Q: The target is a bacterial dTTP/UTP pyrophosphatase.

Target sequence: MAQRIILASSSPRRRELLEQLGLQFEIYSPDIDESILPDEPVEQYVERLACAKADAVLARFPDAIVIAADTSLGVDGQILGKPESKAHAFAMWQQISGRKHDVFSGVCVRTKAEKYSIVVRTQVEFQALSLSDMECYWASGEPLGKAGAYAIQGIAARYIPRIEGSYSNVVGLPLHETVQLLQTVKALN

Starting minibinder: MSPEIRRRIDELIDDALSSAPSPALALEVVDLVLASDGATAEEFAYARRRFEIRLREYQRRAAQ

Predicted starting complex, target first:
């Protein structure tokens, strides 16, 4: 029988992205402490969480190939999380409006014998956002549950003139790099 | 102005102060959200007065 592949995430976006590769996999979302450590750089944070998720799932399913990821947005040394309120979303949008910001994903591919991880950075540029832009976007409901209060694969695309890097990384799983790790552990050709 | 509206504005101010990297940006966020919500002149005036009070409280707690 083919070895089990488990995606350590309940994110619908990561599931959909991974399905594009034609892989069969199961989903198991681990419950780990996702708190950032004091003064922790975003790159270290996302890689640490991806690895922690992979390790937690492997402990439950020791014969599986585990794919785990974590994605965070950074601007001016701050991490932009999911919006907890309209004010929180507006504050995050004011920080990225008319500017570039970074999206970092950590990816970990783990087996019983092997553990590989990588950090992927993509730069996203936003147009200047008017009050009308922010009103319309908030009213759409799309910002809810999204880091940085936006989803590039949705309505927010109208505000994003360009990116430098991986589109799938901005969505939540850098497919190019994920395939490279899977090939390293011989889960893909 | 109703107690519920005052509480909502106080909550907005607290959200903005905790979310924005500076007091100047926090005030901009308060103004933008109030404008988006169709706030009255009375509500804007209340928010301006309350922002100063809650900013001092926020800074005092951070110093402790």
């Amino acid at each position: 029988m083919a070895q089990r592949i488990i995606l350590a995430s309940s994110s619908p976006r990561r599931r959909e992205l991974l399905e594009q590769l034609g892989l069969q996999f199961e989903i198991y979302s681990p419950d780990i402490d996702e708190s950032i450590l004091p003064d922790e750089p975003v790159e270290q944070y996302v890689e640490r969480l991806a690895c922690a998720k992979a390790d937690a799932v492997l402990a439950r399913f020791p014969d599986a190939i585990v794919i785990a990821a974590d994605t965070s947005l950074g601007v001016d040394g701050q991490i932009l999380g999911k919006p907890e309120s309209k004010a929180h979303a507006f504050a995050m949008w004011q920080q990225i409006s008319g500017r570039k910001h970074d999206v970092f994903s950590g990816v970990c591919v783990r087996t019983k014998a092997e553990k590989y991880s990588i950090v992927v950075r993509t730069q996203v540029e936003f147009q200047a956002l008017s009050l009308s832009d922010m009103e319309c976007y908030w009213a759409s409901g799309e910002p809810l549950g999204k880091a940085g209060a936006y989803a590039i694969q949705g309505i927010a695309a109208r505000y994003i003139p360009r990116i430098e890097g991986s589109y799938s990384n901005v969505v939540g799983l850098p497919l190019h790099e994920t395939v490279q790790l899977l090939q390293t552990v011989k889960a893909l050709n | 102005m109703s107690p519920e509206i005052r509480r909502r504005i106080d909550e907005l101010i607290d959200d903005a102060l905790s979310s924005a990297p500076s007091p100047a940006l926090a005030l901009e966020v308060v103004d933008l959200v109030l404008a988006s919500d169709g706030a009255t002149a009375e509500e804007f005036a209340y928010a301006r007065r309350r922002f100063e009070i809650r900013l001092r409280e926020y800074q005092r707690r951070a110093a402790q």

A: All structures and changes in binding here are computational predictions, not laboratory measurements.

Q: What does the first trial, Asp37Glu in the binder's second helix, do?

A: Predicted affinity increases, and this variant becomes the template, the best design so far and the basis for further mutations. Both acids form a salt bridge with target Lys86. Glutamate is one carbon longer, which may let it reach the positive charge more comfortably.

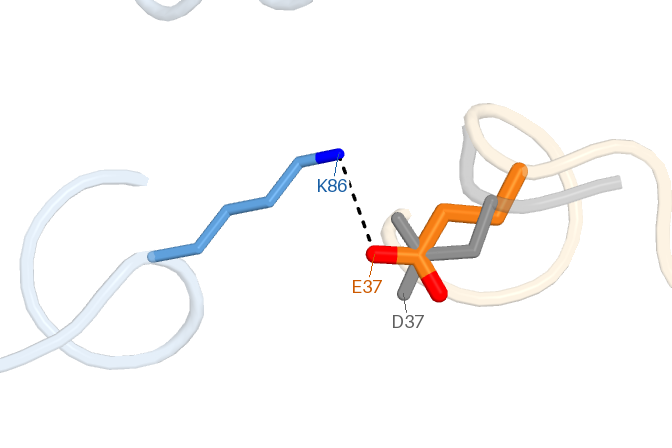
Asp37Glu is shown with the old side chain in gray, the new one in orange and target Lys86 in blue. Only one of the repeated predictions is pictured each time, with dashes for its possible hydrogen bonds; a bond that most other predictions lack is treated as absent in the text.

Q: What about Pro21Ser, in the loop between the binder's helices?

A: It is predicted to bind far worse, so proline stays. Pro21 rests against target Gln95, whereas the serine variant has no reliable placement on the target. Proline's rigid ring may hold the loop in shape as well as supplying contact surface.

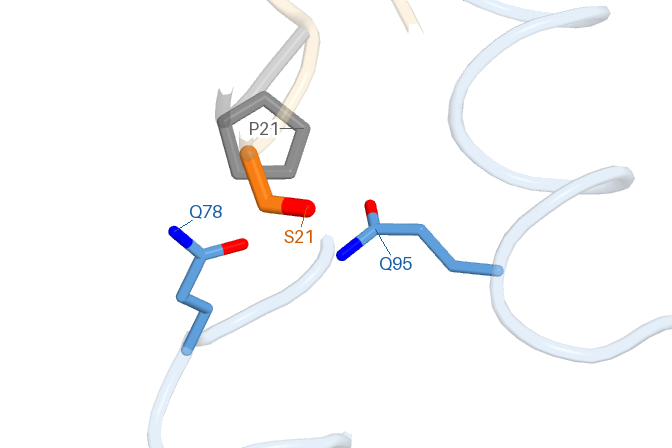
Pro21Ser is shown with target Gln78 and Gln95.

Q: And Pro23Glu, early in the second helix?

A: This is a predicted gain, and Glu23 joins Glu37 in the template. Neither proline nor glutamate touches the target consistently here, so contacts don't explain the result.

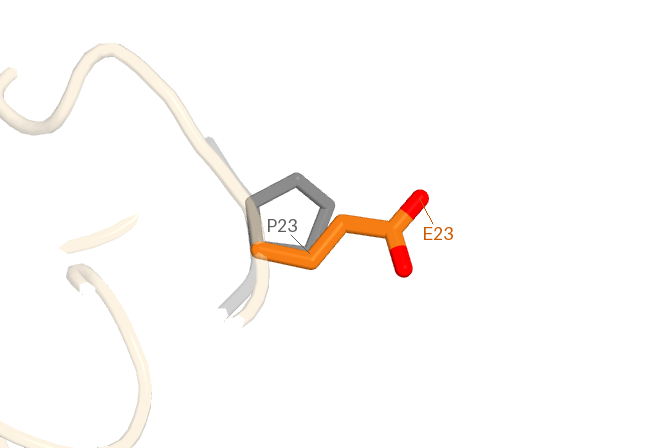
Pro23Glu is shown with no target residue near enough to draw.

Q: How does Ser19His, in the first helix, fare?

A: Predicted affinity is about unchanged, and the template keeps serine. Ser19 lies against target His88; histidine retains that contact and adds target Glu84. Binder Asp15 now hydrogen-bonds to target Ser85 and touches Ala87, while binder Val33 shifts from target Lys86 to Ala87. Extra contacts need not bring a predicted gain.

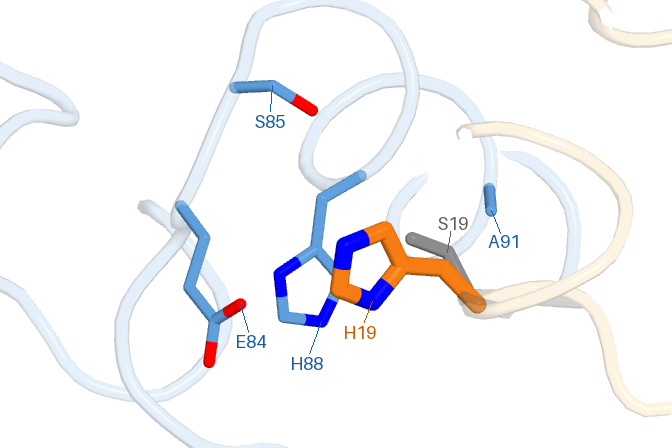
Ser19His appears beside target Glu84, Ser85, His88 and Ala91.

Q: What happens with Leu32Ile, in the second helix?

A: Predicted affinity decreases sharply, and the mutation is dropped. Leu32 nestles among target Phe90, Gln94, Leu131 and Met134, a largely hydrophobic patch; with isoleucine, the binder's position becomes uncertain. Isoleucine is equally large but branches closer to the backbone, suggesting that shape matters here.

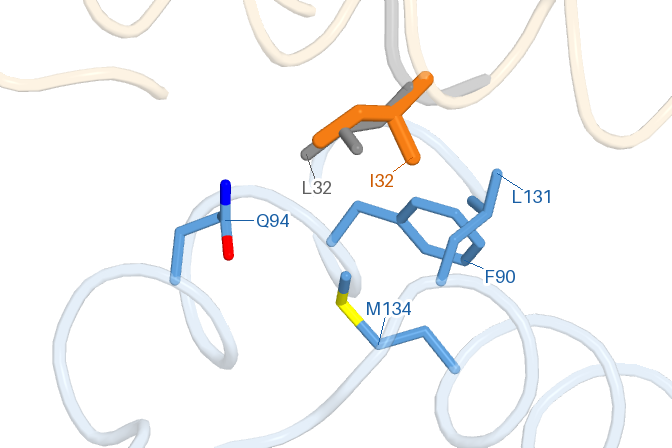
Leu32Ile is shown among target Phe90, Gln94, Leu131 and Met134.

Q: Back in the first helix, what does Ser19Met do?

A: It scores far below the template, so serine remains. Methionine still meets target His88. Binder Asp15 loses its contact with target Ser85, while binder Val33 gains one with target Ala87. This polar edge may suit serine or histidine better than a flexible hydrophobic chain, though the contacts hardly explain so large a drop.

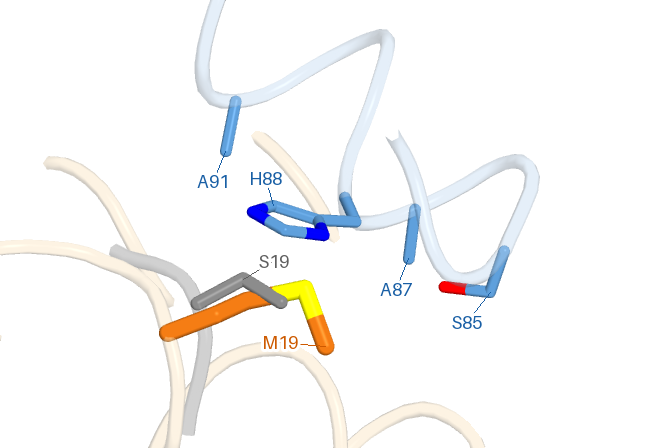
Ser19Met appears with target Ser85, Ala87, His88 and Ala91.

Q: What about Val29Arg, in the second helix?

A: It is predicted to weaken binding greatly and is not kept. Val29 sits against target Ala87, Phe90 and Ala91, and no dependable arrangement emerges with arginine. A long, charged side chain probably fits poorly against this close, nonpolar surface.

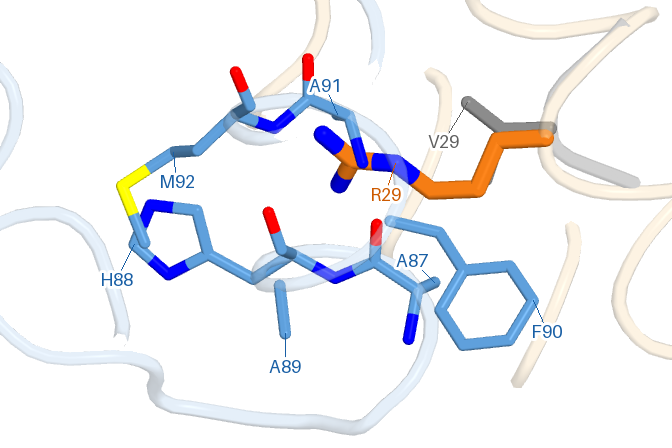
Val29Arg is overlaid on the earlier design's pose, near target Ala87, Phe90 and Ala91.

Q: And Leu25Thr, a turn earlier?

A: That brings a large predicted loss, so leucine stays. Leu25 lies along target Gln94 and Gln95, while threonine makes no lasting contact, although binder Val33 picks up target Ala87. Leucine's longer nonpolar chain may be needed to cover the carbon portions of those glutamines.

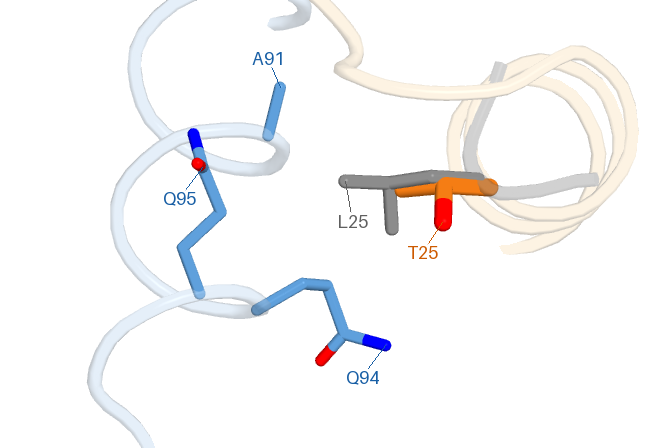
Leu25Thr is shown with target Ala91, Gln94 and Gln95.

Q: How does Val33Glu, on the same helix, compare?

A: It is predicted to bind much worse, leaving the template as it is. Val33 touches target Lys86 and Phe90; the glutamate variant cannot be placed with confidence. Despite the nearby lysine, putting a charge against the phenylalanine ring is probably costly.

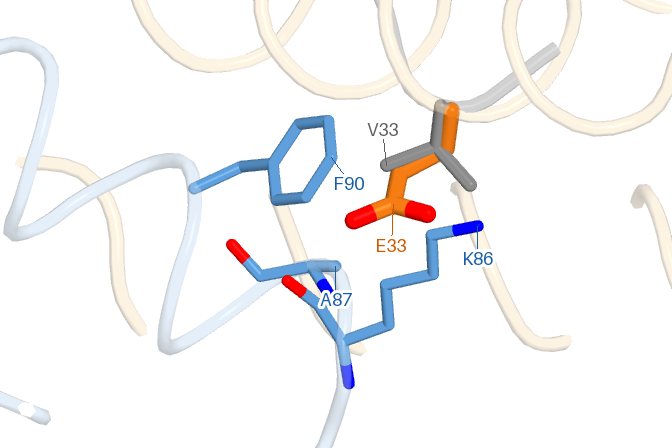
Val33Glu is superimposed on the earlier design's pose beside target Lys86, Ala87 and Phe90.

Q: What does Val29Ile do?

A: Predicted affinity decreases steeply, and valine is retained. Isoleucine keeps valine's contacts with target Ala87, Phe90 and Ala91 and adds Gln94. However, binder Leu25 loses target Gln95, and binder Leu32 loses target Met134. Together with the arginine result, this suggests that extra bulk here pushes neighboring side chains off the target.

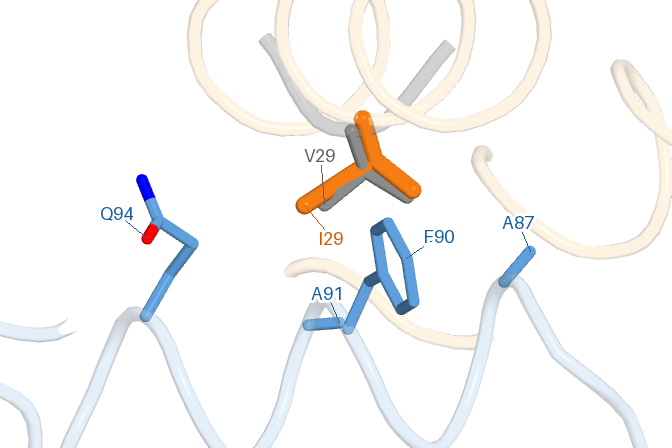
Val29Ile appears against target Ala87, Phe90, Ala91 and Gln94.

Q: What about Ala20Val, in the binder's loop?

A: It scores far below the template and is set aside. Ala20 only grazes target Ala91, yet with valine the binding arrangement is unclear. There may be little room for branching, or valine may distort the loop.

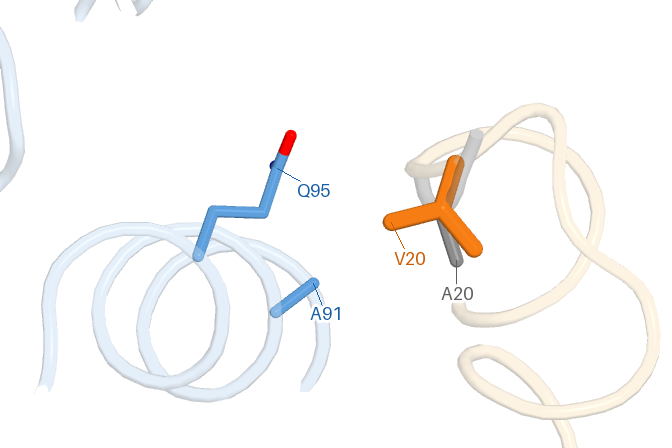
Ala20Val is shown near target Ala91 and Gln95.

Q: And Asp15Glu, in the first helix?

A: It is predicted to weaken binding, so aspartate stays. Both acids touch target Ser85, and binder Val33 gains a contact with target Ala87. These contacts offer no clear reason for the loss.

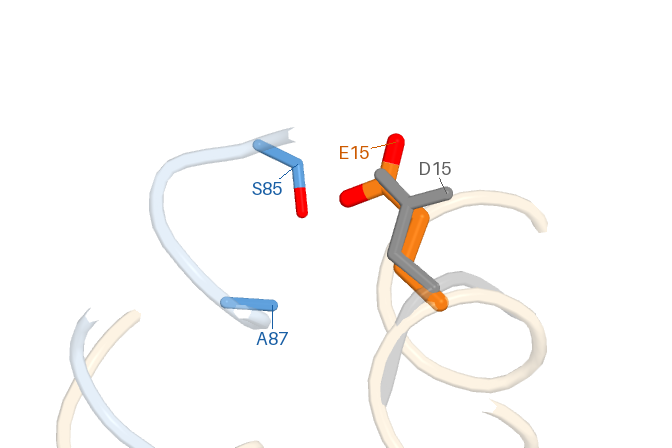
Asp15Glu appears beside target Ser85 and Ala87.

Q: How does Leu25His fare in the second helix?

A: The predicted loss is large, and the template keeps Leu25. Leucine's packing against target Gln94 and Gln95 gives way to an uncertain complex. As with threonine, a more polar side chain of different shape seems a poor substitute.

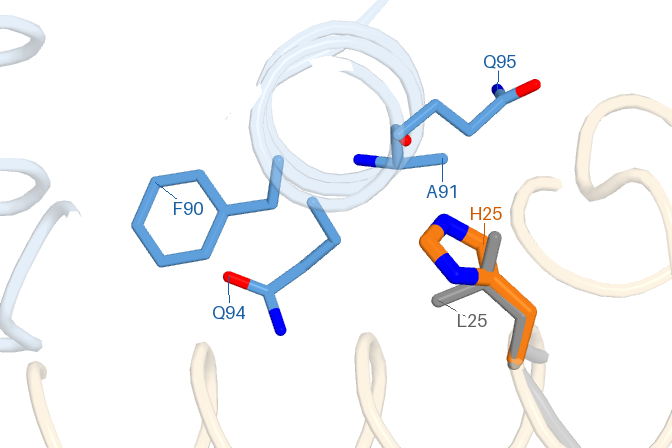
Leu25His is overlaid on the earlier design's pose with target Phe90, Ala91, Gln94 and Gln95.

Q: What happens with Leu32His?

A: It is predicted to bind far worse and is discarded. Leucine fills the patch around target Phe90, Leu131 and Met134, whereas the histidine variant finds no convincing fit. A flat, polar ring probably matches those hydrophobic neighbors badly.

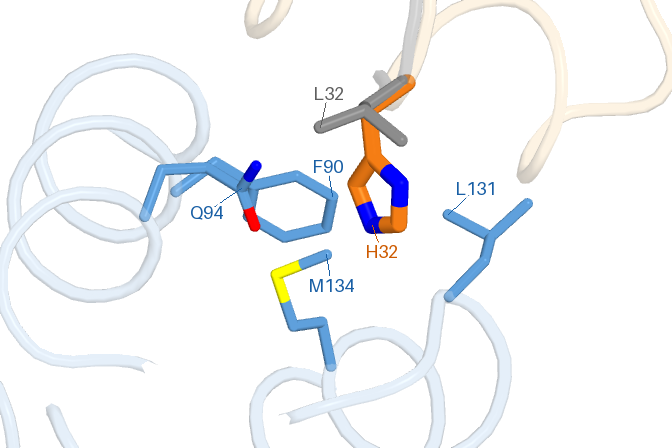
Leu32His is laid onto the earlier design's pose among target Phe90, Gln94, Leu131 and Met134.

Q: And Leu32Ser?

A: Predicted affinity decreases greatly, so leucine remains. The binder again lacks a reliable position. Serine is probably too small and polar to replace leucine's packing in that patch.

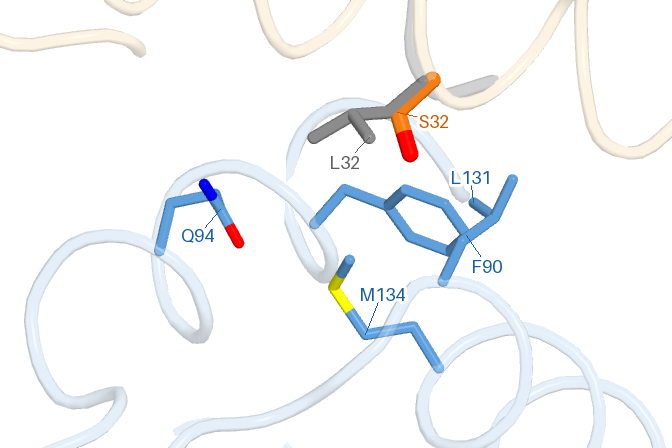
Leu32Ser is superimposed on the earlier design's pose with target Phe90, Gln94, Leu131 and Met134.

Q: What does Glu28Arg, also in the second helix, do?

A: It is predicted to strengthen binding, and Arg28 enters the template. Glu28 hydrogen-bonds to target Gln94, while arginine only brushes that residue. The charge reversal might suit the wider surroundings, but the direct contacts don't account for the gain.

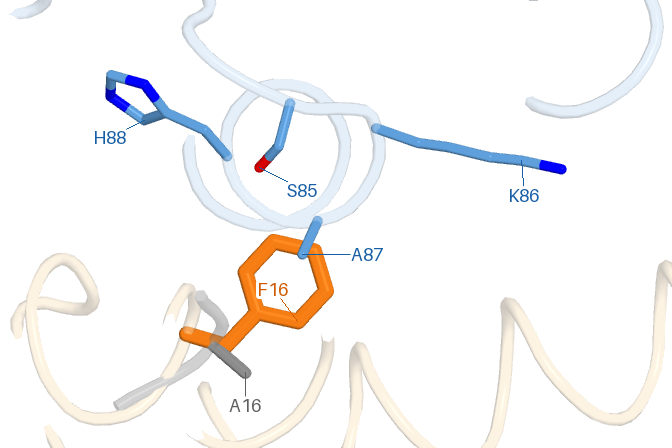
Ala16Phe, a separate mutation, is overlaid on the earlier design's pose near target Ser85, Lys86, Ala87 and His88.

Q: How does Ala16Phe, in the first helix, compare with the template as it stands just before Glu28Arg?

A: It scores far below that template and is not carried forward, so Glu28Arg is made with Ala16 in place. Alanine makes only glancing contact with target Ala87, and the phenylalanine variant has no trustworthy placement. The bulky ring probably crowds the target helix.

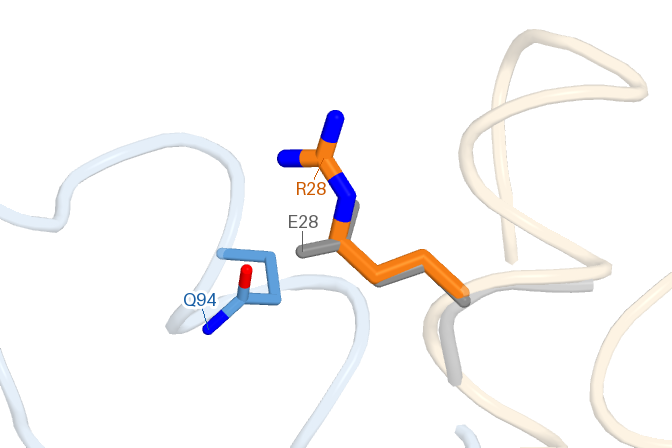
Glu28Arg is shown beside target Gln94.

Q: With Arg28 in the template, what does Leu32Thr do?

A: It brings a large predicted loss and is not adopted. Threonine still touches target Phe90 and forms a hydrogen bond to Gln94, but no longer reaches Leu131 or Met134. That bond apparently cannot replace leucine's hydrophobic reach and shape.

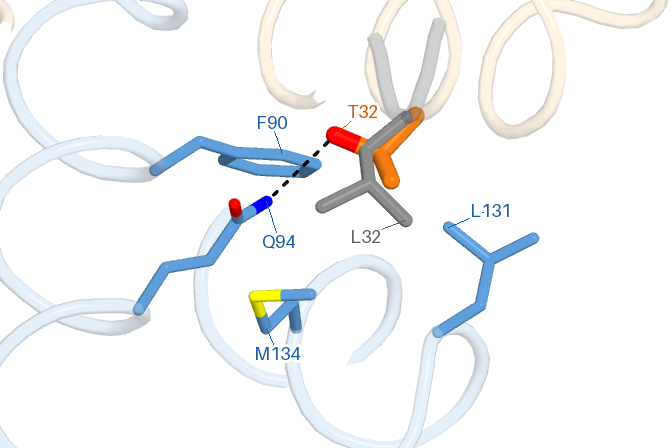
Leu32Thr appears among target Phe90, Gln94, Leu131 and Met134.

Q: Which design is best overall?

A: Pro23Glu/Glu28Arg/Asp37Glu, which is predicted to bind far better than the starting design and has a confidently modelled interface.

Its sequence: MSPEIRRRIDELIDDALSSAPSEALALRVVDLVLASEGATAEEFAYARRRFEIRLREYQRRAAQ

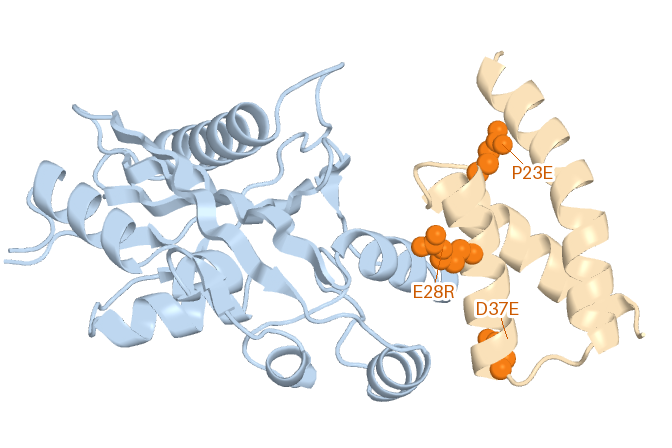
The final complex is shown with the target in pale blue, the binder in pale orange and the side chains of Pro23Glu/Glu28Arg/Asp37Glu as orange spheres.

Q: What does this target want from a binder?

A: The predictions favor a closely fitted hydrophobic face on the binder's second helix: Leu25 along target Gln94 and Gln95, Val29 against target Ala87, Phe90 and Ala91, Leu32 reaching target Phe90, Leu131 and Met134, and Val33 beside target Lys86 and Phe90. Target Lys86 also takes a hydrogen bond from binder Ser36 and a salt bridge from position 37, preferably glutamate.

Elsewhere on the binder, they favor Asp15, small alanines at 16 and 20, serine or histidine at 19, and proline at 21. Glu23 and Arg28 are favored despite little direct contact. They argue against polar or charged replacements on the hydrophobic face and added bulk at 16, 20 or 29. Even isoleucine at 29 or 32 carries a large predicted cost.